The pilus assembly protein TraK from Klebsiella poses a mixed chemical problem. Its site combines a nonpolar patch and an exposed strand edge with arginines on one side and acidic residues on the other, so a binder must cover hydrophobic surface while accommodating backbone groups and both kinds of charge.

Target sequence: MRAQAGQFSWSASWRVPPVRQKAREESNPYESLLVSLNRAVRRGSVPDEYQSVPVTSEVLQVPAGLRATADRVWVGHHLKVVRYSLDNVSLSPRMVRESDFWQPGTRAVMFSTPAGLLTAGGRMQIWVTTSDEGVKR

Starting minibinder, 63 residues: MKEELLELLKEDRFSFAIPDEKEEKSFKEKFGEEIAEATIKEEKNPNGEIVKFLRVSGFSFAN

In silico complex, binder last:
Amino acid sequence: MRAQAGQFSWSASWRVPPVRQKAREESNPYESLLVSLNRAVRRGSVPDEYQSVPVTSEVLQVPAGLRATADRVWVGHHLKVVRYSLDNVSLSPRMVRESDFWQPGTRAVMFSTPAGLLTAGGRMQIWVTTSDEGVKR
Amino acid sequence: MKEELLELLKEDRFSFAIPDEKEEKSFKEKFGEEIAEATIKEEKNPNGEIVKFLRVSGFSFAN
């Protein structure tokens, strides 16, 4: 009955009710999506509703002494995962942190090693998940 | 989802954008003691911007 809603809330308040809270009490849809996605790509699988596409020009800014080369890309509706081979091309060990690879739109970073240590001449893999819709952040 | 996360944490390190303590507590409550630590971090990225994320690191196991 209330017609005043015309100027409000584009996508957020008017059409978007909160998700069914009871069903979500045991899992956060956001967390579950990111974990499920990253587990699938970790194993080389293509998740439902995703497509493995050729690498084109994905570039990742990395700290000095490191080199990242994209070698796999998975694209879905809202998220994209790129796997990089990260090489330490310096002569000394390097520690890496997730924030070293965090850019606007980044939603998750996964390292193939728990310590984040990359020995001289060493190589690791990282998976960077980004969102096309939230790049402003 | 708990089983999938624990598998990642055995060999991998995983972080995602969940920026507050309320979400961290909710996460710990859902996944219990197998997660050794989940902490909110604020760090500068290479552009000097402060980024806030949840680092999930370490883990306990059934052994």

All structures and binding effects here are model predictions, and experiments might show something different. Each mutant is made from the baseline, the best design so far.

## Mutant 1

With Asp12 to Asn and Glu29 to Lys, predicted affinity increases. In the loop before the binder's first strand, Asn12 exchanges a salt bridge to target Arg42 for a hydrogen bond and still rests on target Met110. A neutral amide may be easier to bury there. Position 29 makes no lasting contact, though its share cannot be separated. Both mutations carry forward.

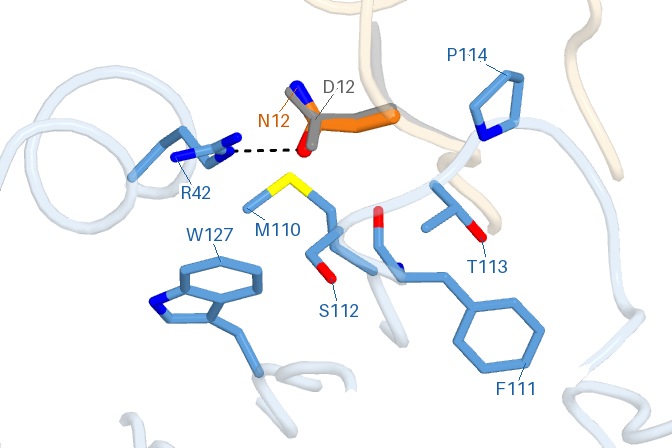
Asp12 to Asn near target Arg42 and Met110, with the old side chain gray, the new one orange and target residues blue. Throughout, dashed lines are the polar contacts of just the one model drawn; only those that persist from model to model count as bonds in the text.

## Mutant 2

Phe14 to Ile and Ile40 to Val greatly improve the modelled interface. On the first strand, Ile14 keeps target Asn38 and Met110 but gives up the ring's contacts with target Leu34, Val35 and Ala108. The binder shifts, bringing its Phe16 onto target Val35 and its Glu4 onto target Ser36. The smaller, strand-favoring isoleucine may permit better seating, while position 40 stays off the interface. Both are kept.

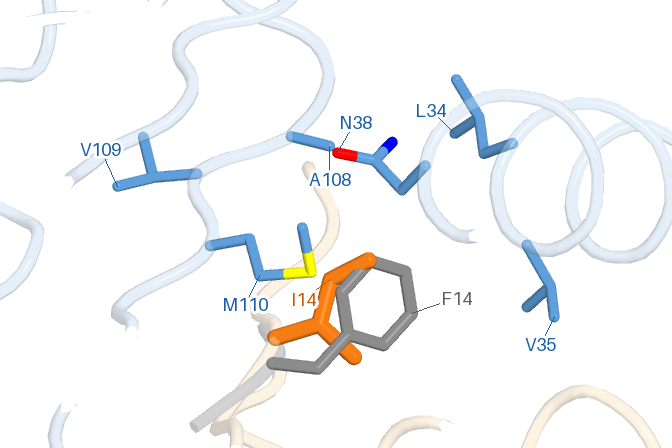
Phe14 to Ile among target Leu34, Val35, Asn38 and Met110.

## Mutant 3

Glu4 to Met and Leu5 to Ser are expected to hurt. In the first helix, Glu4 bonds to target Ser36 and Arg39, and Leu5 covers target Val35. Neither replacement holds a contact, and the binder shifts, suggesting a loosened helix. The baseline stands.

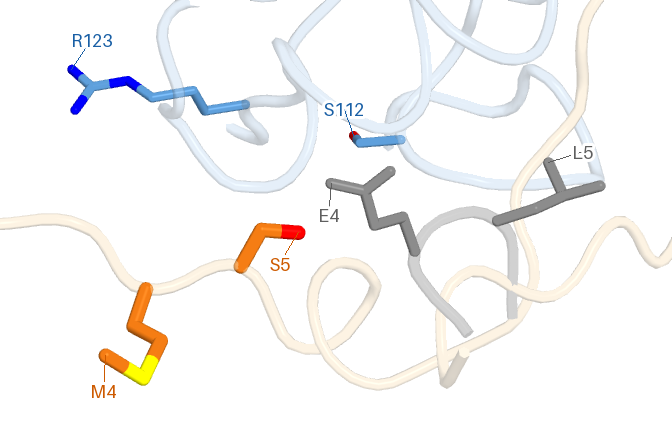
Glu4 to Met and Leu5 to Ser, with the old binder overlaid on the new pose and target Ser112 and Arg123 drawn.

## Mutant 4

Glu4 to His with Glu43 to Gln sharply decreases predicted affinity. His4 still leans on target Arg39 but loses the salt bridge and the hydrogen bond to target Ser36. On the second strand, Gln43 keeps target Ser99 but releases target Arg97. Removing charge pairs at both flanks probably contributes. Neither is kept.

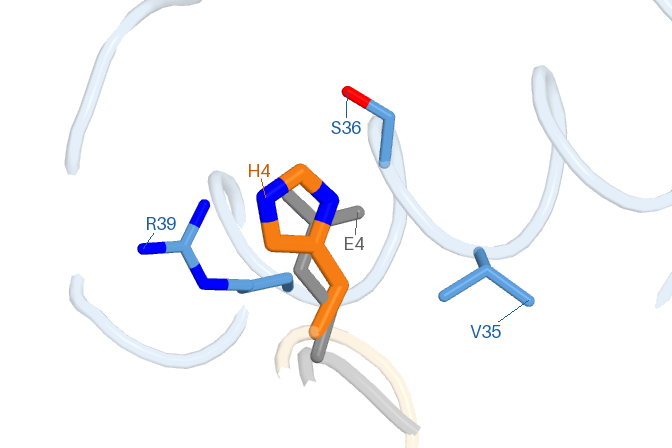
Glu4 to His beside target Val35, Ser36 and Arg39.

## Mutant 5

Arg13 to Gln and Glu23 to Asn are predicted to be damaging. Gln13 preserves backbone pairing with target Phe111, but the salt bridge to target Glu98 becomes a hydrogen bond, and bonds to the target backbone at Pro114 and Ala115 disappear. Glutamine may lack the necessary reach and charge. Position 23 also leaves target Trp10. Both are dropped.

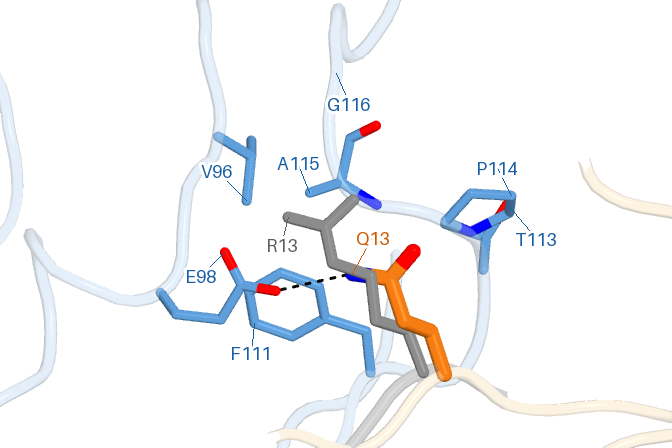
Arg13 to Gln near target Glu98, Phe111 and Pro114.

## Mutant 6

Pro19 to Glu and Lys30 to Asn are expected to help. In the second helix, Lys30 only grazes the target, whereas Asn30 meets target Ser27 and hydrogen-bonds to target Glu31, as binder Ser26 now does too. Short polar groups may suit this acidic edge. Loop position 19 has no stable contact either way, but could act indirectly. Both join the baseline.

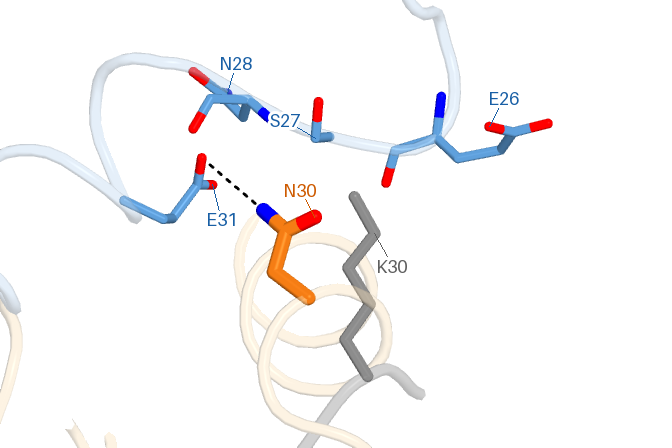
Lys30 to Asn near target Ser27 and Glu31, with the old binder overlaid on the new pose.

## Mutant 7

Glu19 to Ala and Glu43 to Asn are predicted to be tolerated. Ala19 scarcely reaches the target. Asn43 loses target Ser99 but replaces the salt bridge to target Arg97 with a hydrogen bond, suggesting that a neutral partner for this arginine can suffice. The baseline is unchanged.

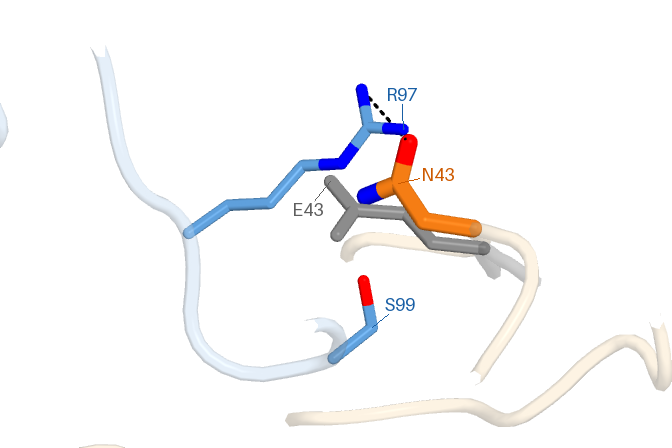
Glu43 to Asn beside target Arg97 and Ser99.

## Mutant 8

With Arg13 to Met and Arg55 to Glu, the modelled interface deteriorates severely. Both binder arginines form salt bridges with target Glu98. Met13 retains backbone pairing but offers no charge, and Glu55, on the third strand, sets acid against acid. Attraction probably turns into repulsion, and the pair is discarded.

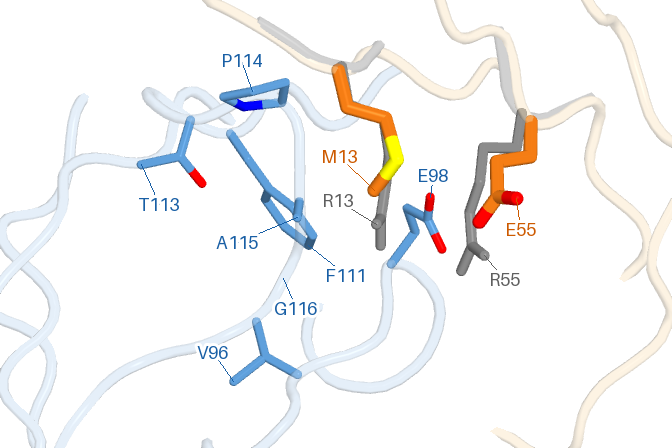
Arg13 to Met and Arg55 to Glu around target Glu98, Phe111 and Pro114.

## Mutant 9

Arg13 to Asn plus Ile14 to Pro brings a large decrease in predicted affinity. The binder cannot be placed reliably, so its new contacts are unknown. Proline lacks an amide hydrogen and may distort the strand that pairs with the target, while asparagine removes a charge facing target Glu98. Neither carries forward.

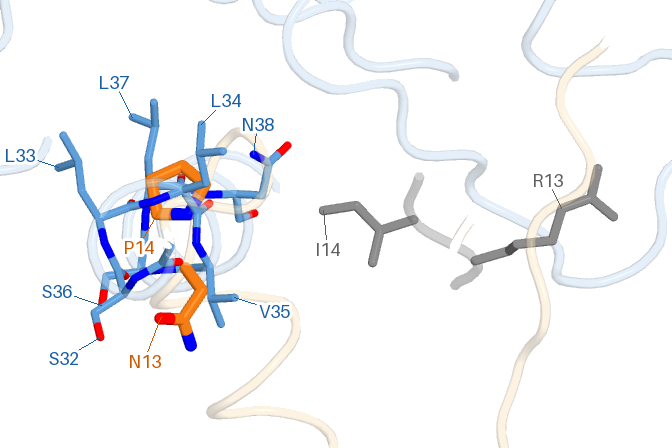
Arg13 to Asn and Ile14 to Pro, overlaid on the earlier pose beside the target helix from Glu31 to Asn38.

## Mutant 10

Ser15 to Trp and Phe16 to Leu are expected to hurt badly. In the baseline, Ser15 hydrogen-bonds to target Glu98 beside target Trp102, and Phe16 covers target Leu34, Val35 and Ala108. Tryptophan may crowd one face of the strand while leucine underfills the other, but no dependable bound structure confirms this. The baseline stays.

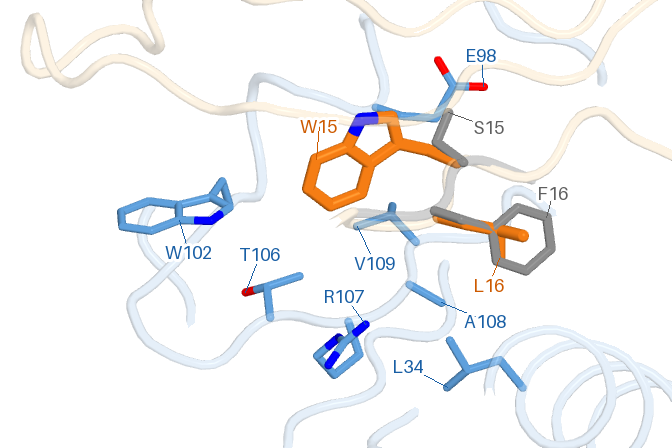
Ser15 to Trp and Phe16 to Leu near target Leu34, Glu98, Trp102 and Ala108.

## Mutant 11

Phe27 to His with Asn45 to Val is predicted to be highly damaging. Baseline Phe27 lies against target Glu31 and Leu34, and Asn45 bonds to the backbone of target Trp102. Histidine is more polar, and valine's side chain cannot hydrogen-bond, but the mutant's placement is too uncertain to assign a cause. Both are rejected.

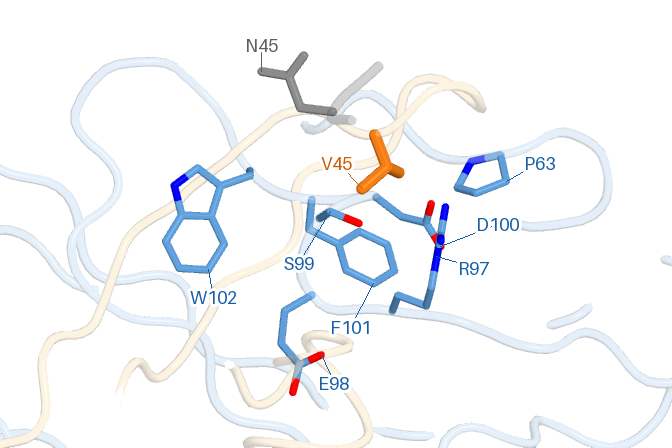
Asn45 to Val, overlaid on the earlier pose near target Ser99, Asp100 and Trp102.

## Mutant 12

After Arg13 to Asn and Asn45 to Thr, predicted affinity decreases steeply. Asn13 still bonds to the target backbone at Phe111 and Pro114 but misses target Glu98. Thr45 touches target Trp102 without the hydrogen bond. The lost salt bridge is a plausible cause, though threonine may contribute. Neither is retained.

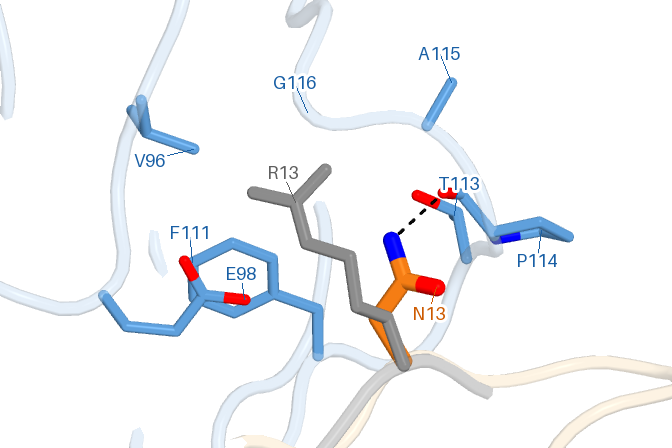
Arg13 to Asn near target Glu98, Phe111 and Pro114.

## Mutant 13

Ser26 to Glu and Asn45 to Asp leave predicted affinity about level. Glu26 only brushes target Glu31, and Asp45 hardly reaches target Trp102, so both former hydrogen bonds are gone. Neither bond therefore seems essential. The baseline remains.

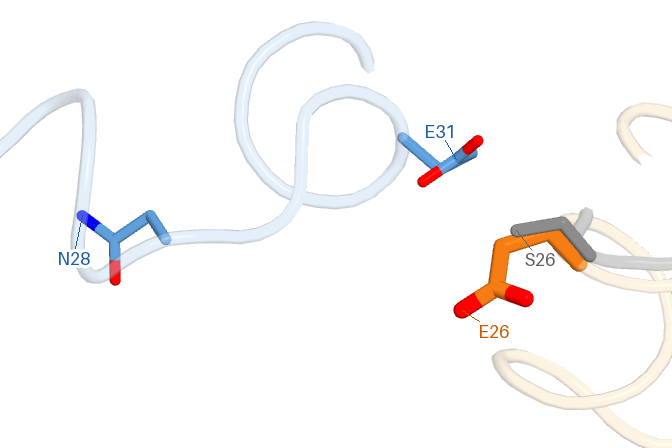
Ser26 to Glu beside target Asn28 and Glu31.

## Mutant 14

Glu43 to Ile and Asn45 to Gly make the modelled interface deteriorate markedly. Ile43 abandons target Arg97 and Ser99 for target Trp102, and Gly45 holds no contact. The new nonpolar contact apparently cannot replace the polar ones, and glycine may also loosen the strand. Both are set aside.

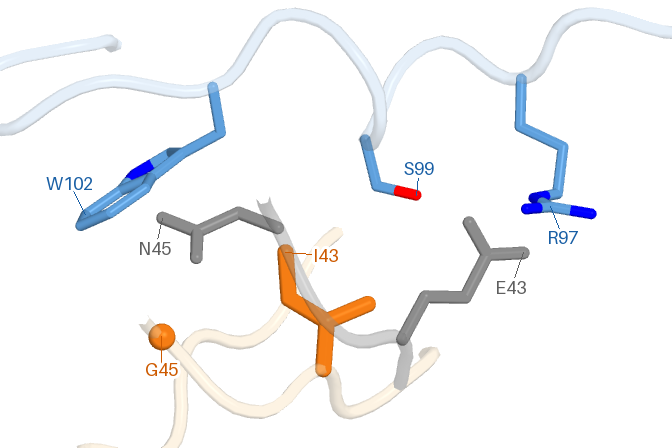
Glu43 to Ile and Asn45 to Gly near target Arg97, Ser99 and Trp102.

## Mutant 15

Glu7 to Asn and Glu11 to Asp are expected to make little difference. Yet the first helix loses salt bridges from Glu7 to target Arg39 and Arg43, and from Glu11 to target Arg42. Such pairs may add little when water competes for them. The baseline is retained.

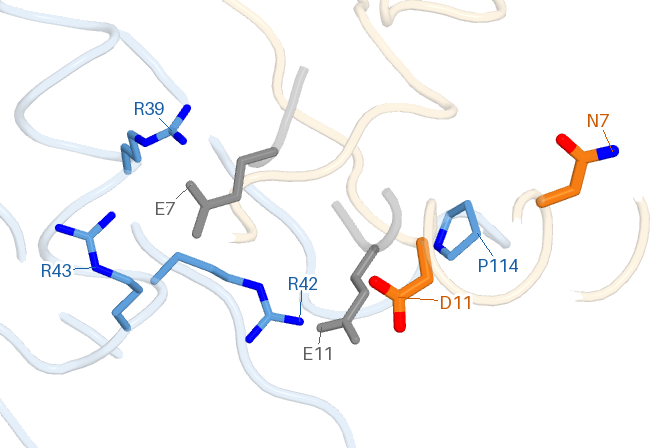
Glu7 to Asn and Glu11 to Asp near target Arg39, Arg42 and Arg43.

## Mutant 16

Glu43 to His and Val51 to Phe are predicted to be strongly damaging. His43 touches target Ser99 but loses that hydrogen bond and the salt bridge to target Arg97. On the third strand, Phe51 meets target Ser99 and Trp102 just as valine does. Lost polar bonds, added bulk or both may be responsible. Neither is adopted.

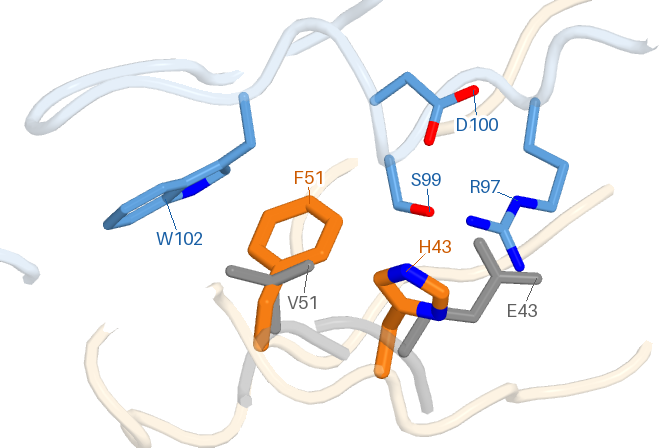
Glu43 to His and Val51 to Phe near target Arg97, Ser99 and Trp102.

## Mutant 17

With Lys29 to Glu and Asn30 to Lys, predicted affinity is essentially unchanged. Position 29 loses only a glancing contact, and Lys30 rests on target Glu31 without asparagine's hydrogen bond. Restoring these starting residues suggests that the two positions are fairly permissive. The baseline holds.

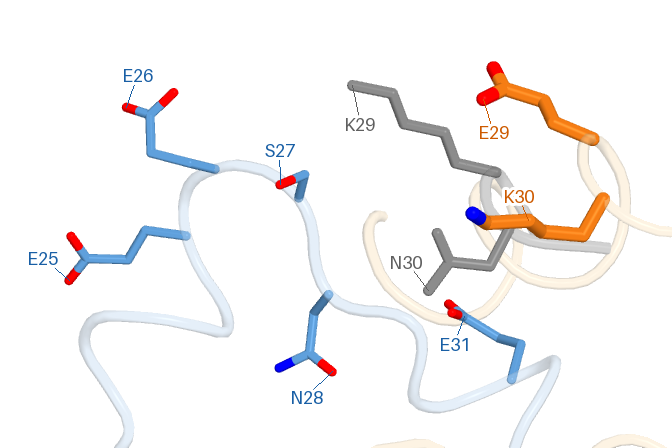
Lys29 to Glu and Asn30 to Lys near target Glu25, Glu26, Ser27 and Glu31.

## The resulting design

Mutant 6 is the best overall, with predicted affinity far above the start. It carries Asp12 to Asn, Phe14 to Ile, Pro19 to Glu, Glu29 to Lys, Lys30 to Asn and Ile40 to Val.

Final sequence: MKEELLELLKENRISFAIEDEKEEKSFKKNFGEEIAEATVKEEKNPNGEIVKFLRVSGFSFAN

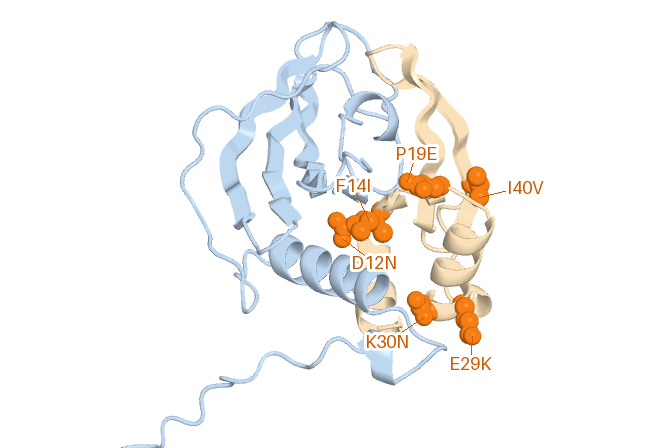
The final complex, with the target pale blue, the binder pale orange and side chains that differ from the start as orange spheres.

## What TraK wants

The predictions favor a binder strand, positions 13 to 17, paired with the target backbone at Phe111, Val109 and Arg107. Because mutations come in pairs, individual preferences are inferences. Toward the nonpolar patch, they point to a neutral amide at binder position 12, a compact branched hydrophobe at 14, and probably phenylalanine at 16 and 27. Around target Glu98, they favor arginines at 13 and 55 and a small polar residue at 15.

On the flanks, the models prefer an acid at binder position 4 for target Arg39, a polar group at 43 that engages target Arg97, and Asn or Asp at 45. Binder positions 7, 11, 19, 26, 29 and 30 appear more forgiving. The predictions argue against proline or extra bulk in the pairing strand, an acid facing target Glu98, and neutral replacements for binder Arg13.